Minibinder design against a Bacteroidota peptidyl-prolyl cis-trans isomerase

The target is a peptidyl-prolyl cis-trans isomerase from Bacteroidota, possibly a single domain of a larger protein. Enzymes of this class speed up rotation about the peptide bond preceding proline.

Target sequence: MKKLVSAFMLLTLFVSCSLDKNEVVDYTAQNEQEIKDYLTKNNLTAKRTNSGLYYIINEEGTGEHPTATSNVTVIYKGYFTNGTVFDQSKPEGFTVGLNQVIKGWTEGIPYFKKGGSGVLLVPAHLGYGSFNYGPIPGGSVLLFDIKLVSIN

Starting binder, 66 residues: QIEQLKQEIAELLRQIHEILQKMYREMDEPGSMLSSKNVRKYQDLNEELLRKRRELEEEERKAAQQ

In silico complex, binder last:
């Protein structure tokens, strides 16, 4: 496994000296359809924003919304449309500045209030883009179950 | 125009691969994938790459119609 990752990275460095228009895929339209299909398959209704982010509020919460630069504590589980989990917070949550996270969170977390919960459905251009990144294949839609614990 | 765009895309790809290497080295703890100054830089480079690719496609379309 580690040898394959190292060899892949070295190979991609050599390949990157050669331009081919097929090296970059714009997944925006594909991801939009994948999110719509996921929502239909699971009998879910979500709101769509102008960026292509989708979100669901399951528990409203109380008080203020955080802003795009707030420091927050969030309990989360990140997974793909097939249900496979790629990341998850500890039970006490993950504390972070919203100006230091993926763009889907910077935009999406402010839709929640303290104590609120729901789902972010994040197309790749608001997540990790078209390139493979650790356990995340390039072009992946990312889903996050979210509980906003606190605005710090 | 087309050749300049191709060169710009190649440079963006080089920068993206470099930043991915840094981000890969950060993947040790829960949440590290979501948060870092490298992830915002990576997303900004990806956004610029998509803009340049769309420009290239437009220029190639124009050239094919001449």
């Amino acid at each position: 496994m580690k040898k394959l990752v190292s060899a892949f990275m070295l190979l991609t460095l050599f390949v990157s000296c050669s331009l081919d228009k097929n090296e970059v895929v714009d997944y925006t339209a594909q991801n939009e359809q994948e999110i719509k299909d996921y929502l239909t398959k699971n009998n879910l209704t979500a709101k769509r924003t102008n960026s292509g982010l989708y979100y669901i509020i399951n528990e409203e919460g109380t008080g203020e919304h955080p802003t795009a630069t707030s420091n927050v504590t969030v309990i989360y589980k990140g997974y793909f449309t097939n249900g496979t989990v790629f990341d998850q917070s500890k039970p006490e949550g993950f504390t972070v500045g919203l100006n230091q996270v993926i763009k889907g969170w910077t935009e999406g977390i402010p839709y929640f209030k303290k104590g609120g919960s729901g789902v972010l459905l994040v197309p790749a251009h608001l997540g990790y883009g078209s390139f493979n990144y650790g356990p995340i294949p390039g072009g992946s839609v990312l889903l996050f179950d979210i509980k906003l614990v606190s605005i710090n | 125009q087309i050749e300049q765009l191709k060169q710009e895309i190649a440079e963006l790809l080089r920068q993206i691969h470099e930043i991915l290497q840094k981000m890969y080295r950060e993947m040790d703890e829960p949440g590290s994938m979501l948060s870092s100054k490298n992830v915002r830089k990576y997303q900004d480079l990806n956004e610029e790459l998509l803009r340049k690719r769309r420009e290239l496609e437009e220029e190639e379309r124009k050239a094919a119609q001449q």

The site on the target comprised an aromatic pocket (Y76, F94, W105, Y128, F144), the neighboring stretch from N99 to T106, a loop bearing F131 and Y133, and an outlying patch at V24 and D26. The starting binder had two helices, joined by a loop that reached into the pocket. Each mutant was made from the current lead, initially the starting binder, and compared with it. All structures and binding effects described here were computed, and none has been checked by experiment.

1. N46→Q, in the binder's second helix, left predicted affinity essentially unchanged. N46 had rested against target F131. The longer glutamine kept that contact, reached target G129 and hydrogen-bonded to the backbone of S130. The added bond may have been worth little in a place where water could serve equally well. The swap was not kept.

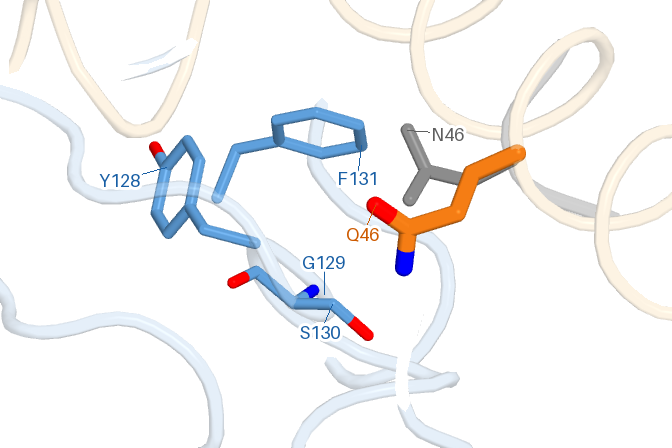
N46→Q beside target G129, S130 and F131, with the old side chain gray, the new one orange and target residues blue, as in all close-ups. Each close-up shows one of several predicted models, with close polar atoms joined by dashes; some don't hold up in repeat predictions, and the text doesn't count them.

2. Y24→F, in the first helix, performed about the same in silico. The tyrosine had only grazed target Y133, while the phenylalanine lay against target G134. The hydroxyl appeared dispensable in this background, but removing it brought no advantage, and Y24 stayed.

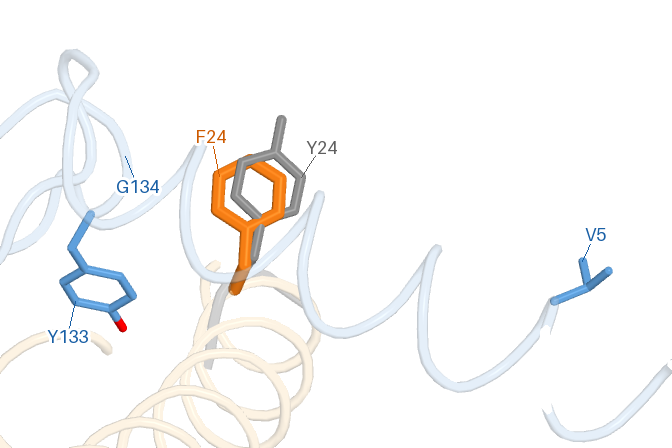
Y24→F with target V5, Y133 and G134.

3. Q43→W, in the second helix, was predicted to weaken binding. The glutamine had lain against target I102 and K103 and hydrogen-bonded to the backbone of K103, L126 and G127. Tryptophan covered more of this surface but made none of those bonds, and the salt bridge from binder D44 to target K103 also disappeared. Extra bulk was apparently a poor substitute for an amide matched to the target's backbone. Q43 was retained.

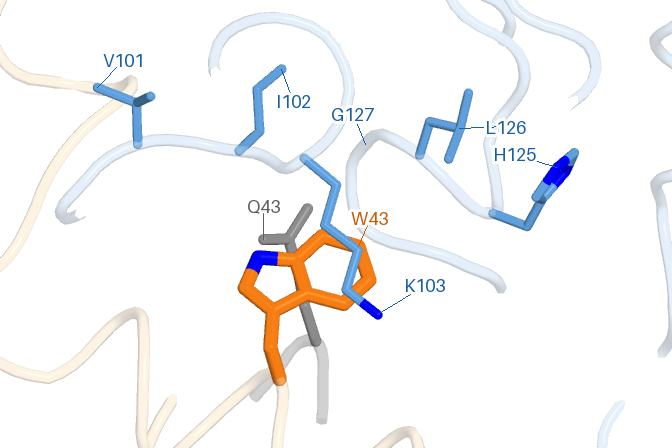
Q43→W among target I102, K103, H125, L126 and G127.

4. E60→A, near the far end of the second helix, had no appreciable effect on predicted affinity. Neither side chain made lasting contact with the target, which probably explained the indifference. The current lead stood.

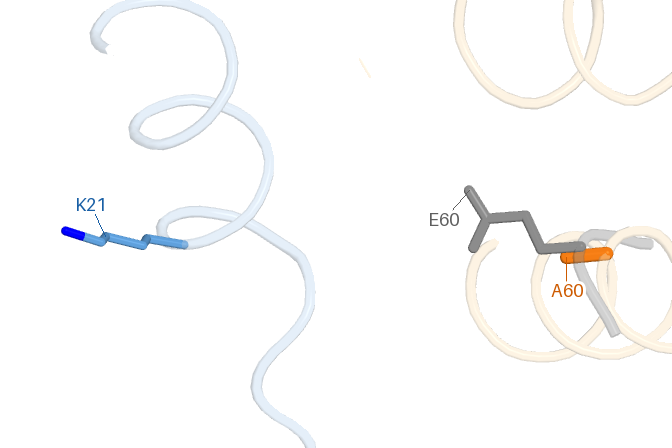
E60→A with target K21.

5. With L34→F, in the binder's loop, predicted affinity held level. The leucine had sat among target Y76, F94, I102, W105 and F144, with its backbone hydrogen-bonded to I102 and Y128. Phenylalanine occupied the same pocket and added packing against Y128, but lost the I102 contact and the backbone bonds. The pocket seemed to accept either hydrophobic side chain, and the leucine was left in place.

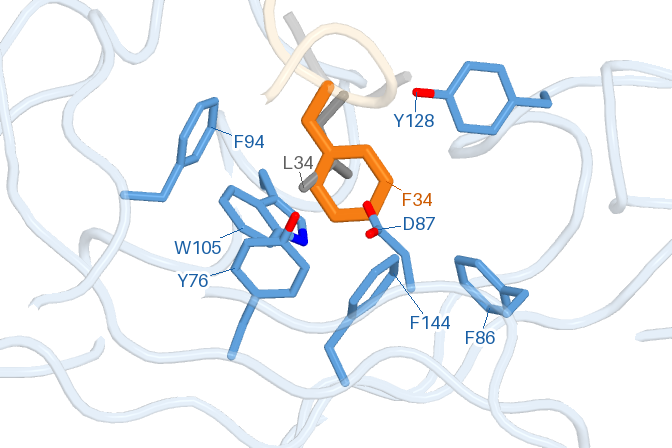
L34→F among target Y76, F94, W105, Y128 and F144.

6. M33→V, also in the loop, was predicted to bind about as tightly as the current lead. Methionine had stretched across target Y133, P135 and I136. The shorter valine touched Y128 and Y133 and kept the backbone hydrogen bond to Y128, although neighboring binder L34 lost its own backbone bonds. Methionine's reach did not appear essential. The swap was not adopted.

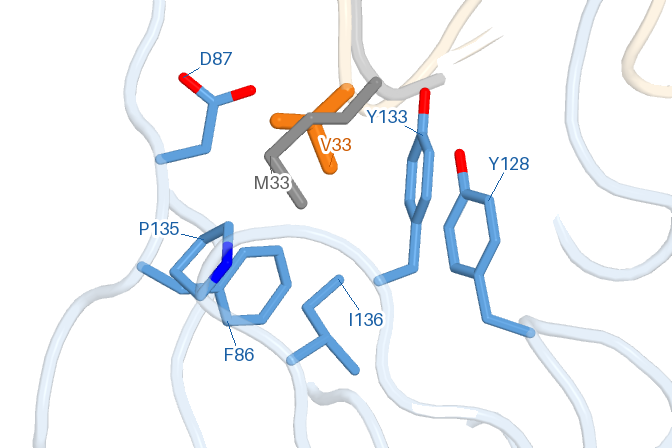
M33→V near target Y128, Y133, P135 and I136.

7. L20→V, in the first helix, underperformed in silico and was discarded. Leucine had packed against target F131, whereas valine merely brushed N132. Binder N46 lost contact with F131 too. Valine was probably too short to help enclose that aromatic ring.

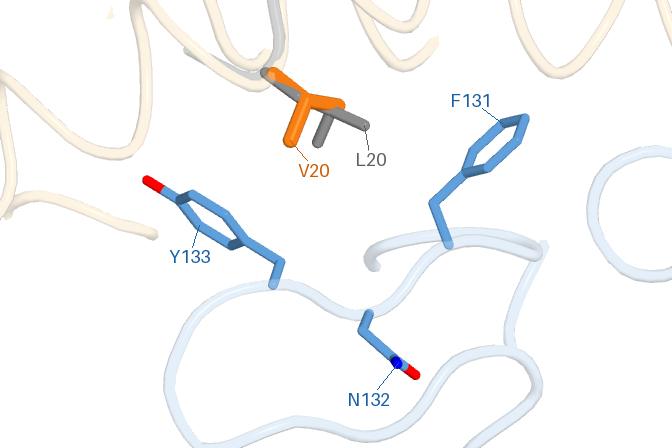
L20→V beside target F131, N132 and Y133.

8. Predicted affinity fell with Y42→V, in the second helix. The tyrosine had done double duty, packing against target Y128 and F131 and hydrogen-bonding to the Y128 backbone. Valine made no persistent contact with the target. The loss of both ring and hydroxyl likely accounted for the drop, though this mutant could not separate their contributions. Y42 stayed.

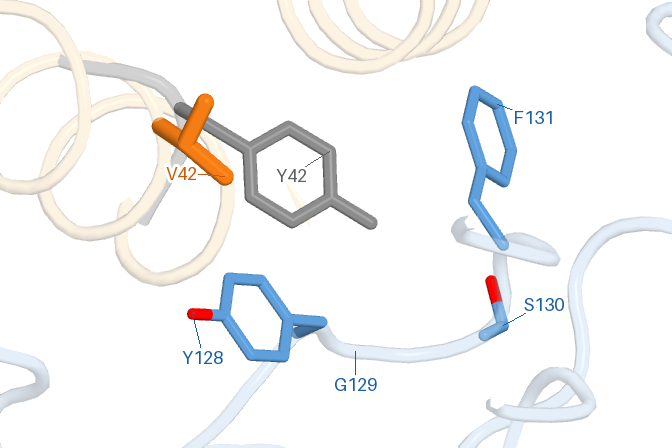
Y42→V alongside target Y128, G129, S130 and F131.

9. M33→I was expected to enhance affinity, and the mutant became the current lead. Isoleucine kept methionine's contacts with target Y133 and P135 and the backbone bond to Y128. It gave up target I136, while binder L34 lost touch with target I102, so the contacts did not explain the gain. One possibility was that a branched side chain stiffened the loop while still reaching P135, which valine had not done.

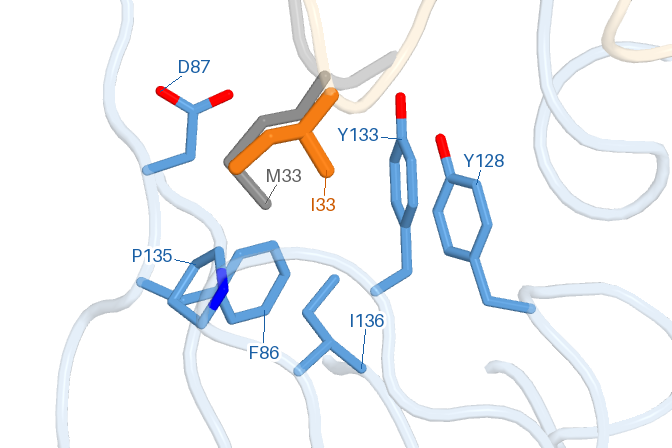
M33→I near target Y128, Y133, P135 and I136.

10. L34→E was predicted to bind far more weakly. Leucine had been nestled among target Y76, F94, W105 and F144, but the glutamate mutant could not be placed on the target with any certainty, so its contacts were unknown. Burying a carboxylate among aromatic rings would strip away its water without supplying a countercharge, a plausible reason why phenylalanine was tolerated here and glutamate was not. The swap was rejected.

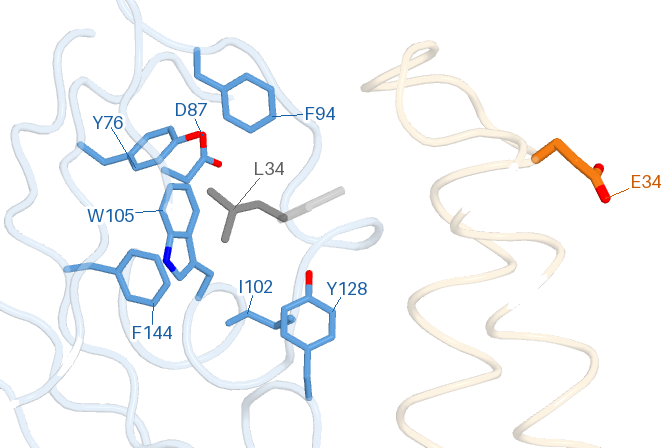
L34→E, overlaid on the earlier design's pose, among target Y76, F94, W105 and F144.

11. M27→S, toward the loop end of the first helix, was expected to reduce affinity. Methionine had lain against target Y133, which serine scarcely reached. A hydrogen bond that binder Y24 made in the current lead, to the backbone of target G134, also vanished. A small polar residue seemed unable to cover the tyrosine ring, and M27 was kept.

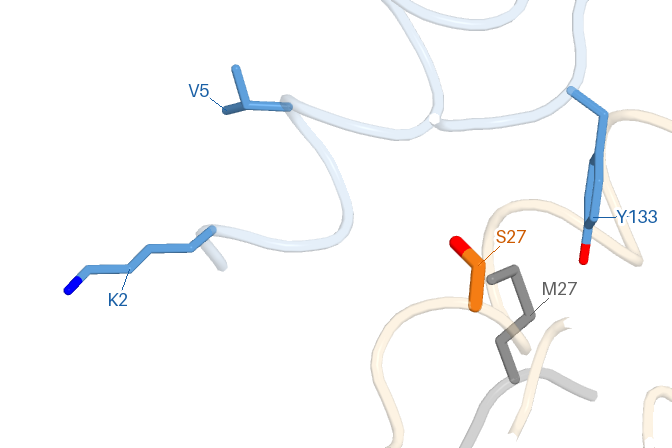
M27→S with target K2, V5 and Y133.

12. The loop swap S35→L underperformed in silico. Serine and leucine both contacted target F94, so the larger side chain found no new partner, and binder R40 lost its packing against target K103. These small changes offered no clear explanation, but added hydrophobic bulk alone did not appear to help. The current lead was unchanged.

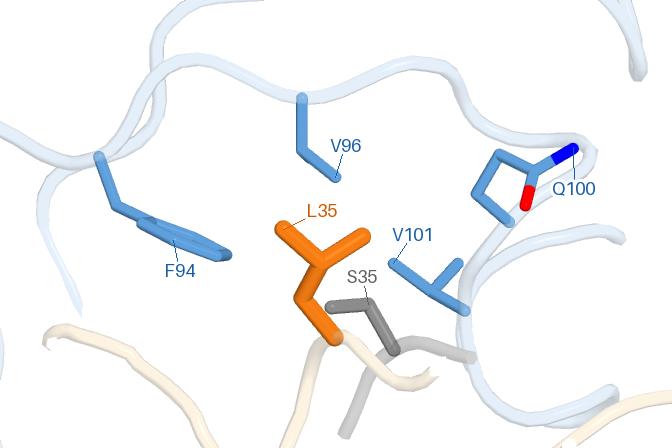
S35→L near target F94, V96, Q100 and V101.

13. R40→H, early in the second helix, was predicted to strengthen binding and was carried forward alongside I33. In the current lead, arginine had packed against target K103 and hydrogen-bonded to T106. Histidine preserved both interactions, added packing against N99 and T106, and hydrogen-bonded to the backbone of V101, although binder I33 slipped off target Y133. The compact ring may have fitted this polar stretch better, and being mostly uncharged it would also have eased repulsion from K103.

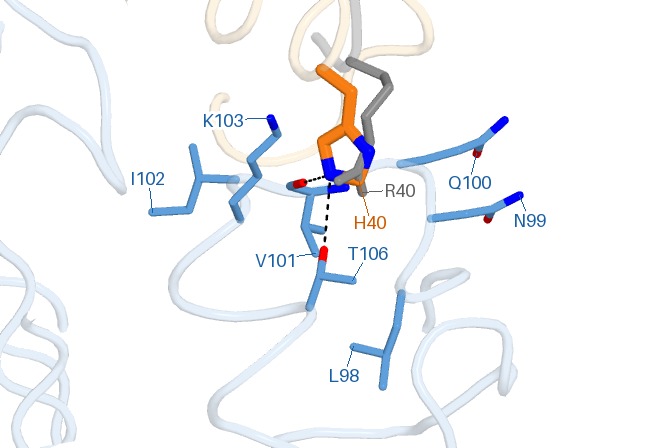
R40→H among target N99, V101, K103 and T106.

14. H17→Q, in the first helix, made no real difference to predicted affinity. Neither residue engaged the target consistently. Binder L20 lost contact with target F131 at no evident cost. The swap was not kept.

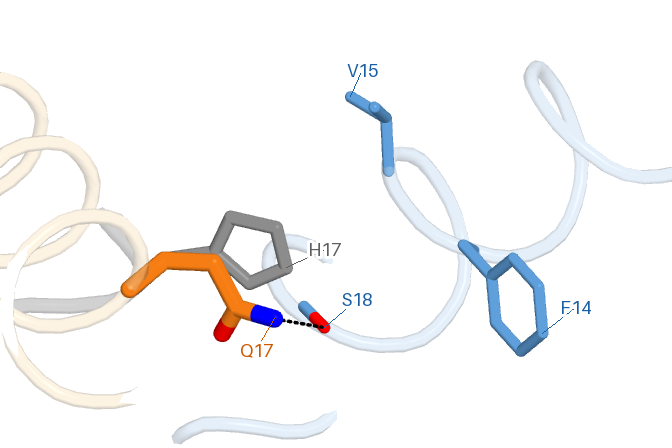
H17→Q with target F14, V15 and S18.

15. Predicted affinity rose with S35→E, which joined I33 and H40 in the current lead. By this stage the serine only skimmed target F94, V96 and Q100. Glutamate packed against F94 and V96, and binder V39 gained contact with target Y128. In exchange, binder L20 and Y42 came away from target F131, and binder I33 lost its backbone bond to target Y128. No salt bridge appeared. Glutamate may have laid its methylene groups on the pocket's rim while keeping its charged tip in water, which leucine, tried in an earlier background, could not do.

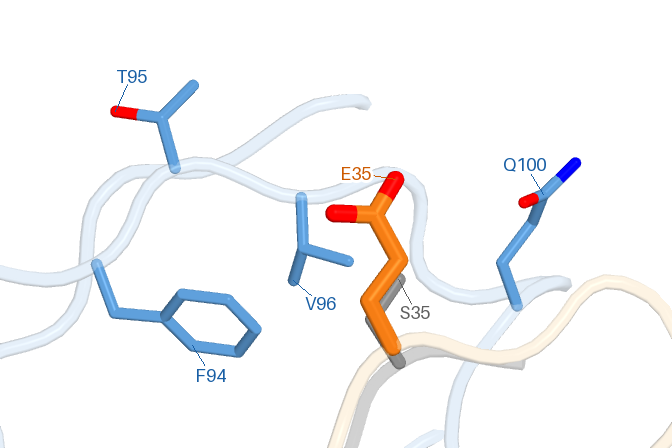
S35→E near target F94, T95, V96 and Q100.

16. Q43→R was predicted to weaken binding sharply and was rejected. Glutamine's hydrogen bonds to the backbone of target K103, L126 and G127 were lost, and arginine brought a positive charge close to K103. Binder H40 also lost contact with K103, and binder M23 lost its packing on target Y128 and its bond to Y133. As with tryptophan, the missing backbone bonds probably hurt, and charge repulsion may have deepened the loss.

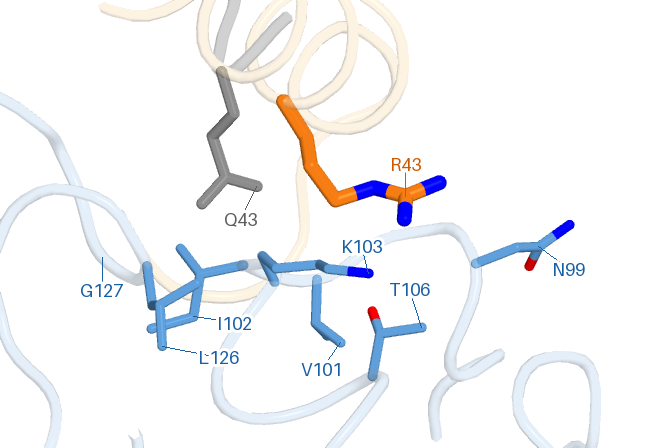
Q43→R among target I102, K103, L126 and G127.

The best design overall was M33→I/S35→E/R40→H. It was predicted to bind far more tightly than the starting binder, and its interface was modeled with confidence.

Final binder: QIEQLKQEIAELLRQIHEILQKMYREMDEPGSILESKNVHKYQDLNEELLRKRRELEEEERKAAQQ

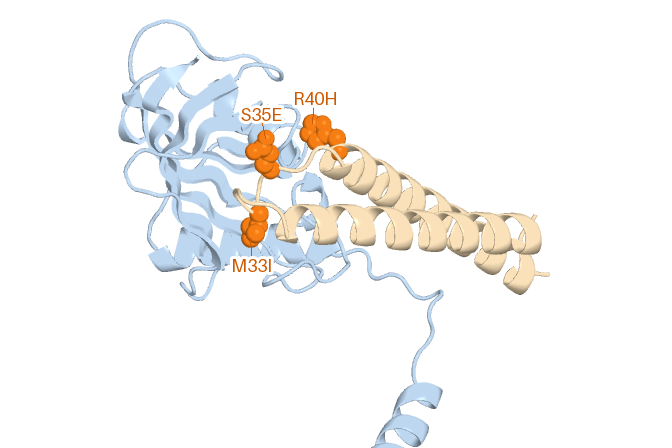
The final complex, with the target pale blue, the binder pale orange and the side chains that differ from the start shown as orange spheres.

For this target, the predictions favored a hydrophobic anchor at binder position 34, either leucine or phenylalanine, in the pocket formed by target Y76, F94, W105 and F144. Flanking it, they preferred isoleucine at 33, against target P135, and glutamate at 35, against target F94 and V96. Near target K103, they favored histidine at 40 and glutamine at 43, both hydrogen-bonded to the target's backbone, with binder D44 supplying a countercharge. The target loop from Y128 to Y133 appeared to want sizable side chains: tyrosine at binder position 42, methionine at 27 and, at least in the starting background, leucine at 20. The swaps tried at 17, 24, 46 and 60 were neutral, and the contacts with target V24 and D26 were never probed directly. The predictions argued most strongly against a negative charge at 34 and a positive one at 43. They also disfavored tryptophan at 43, leucine at 35 and smaller side chains at 20, 27 and 42.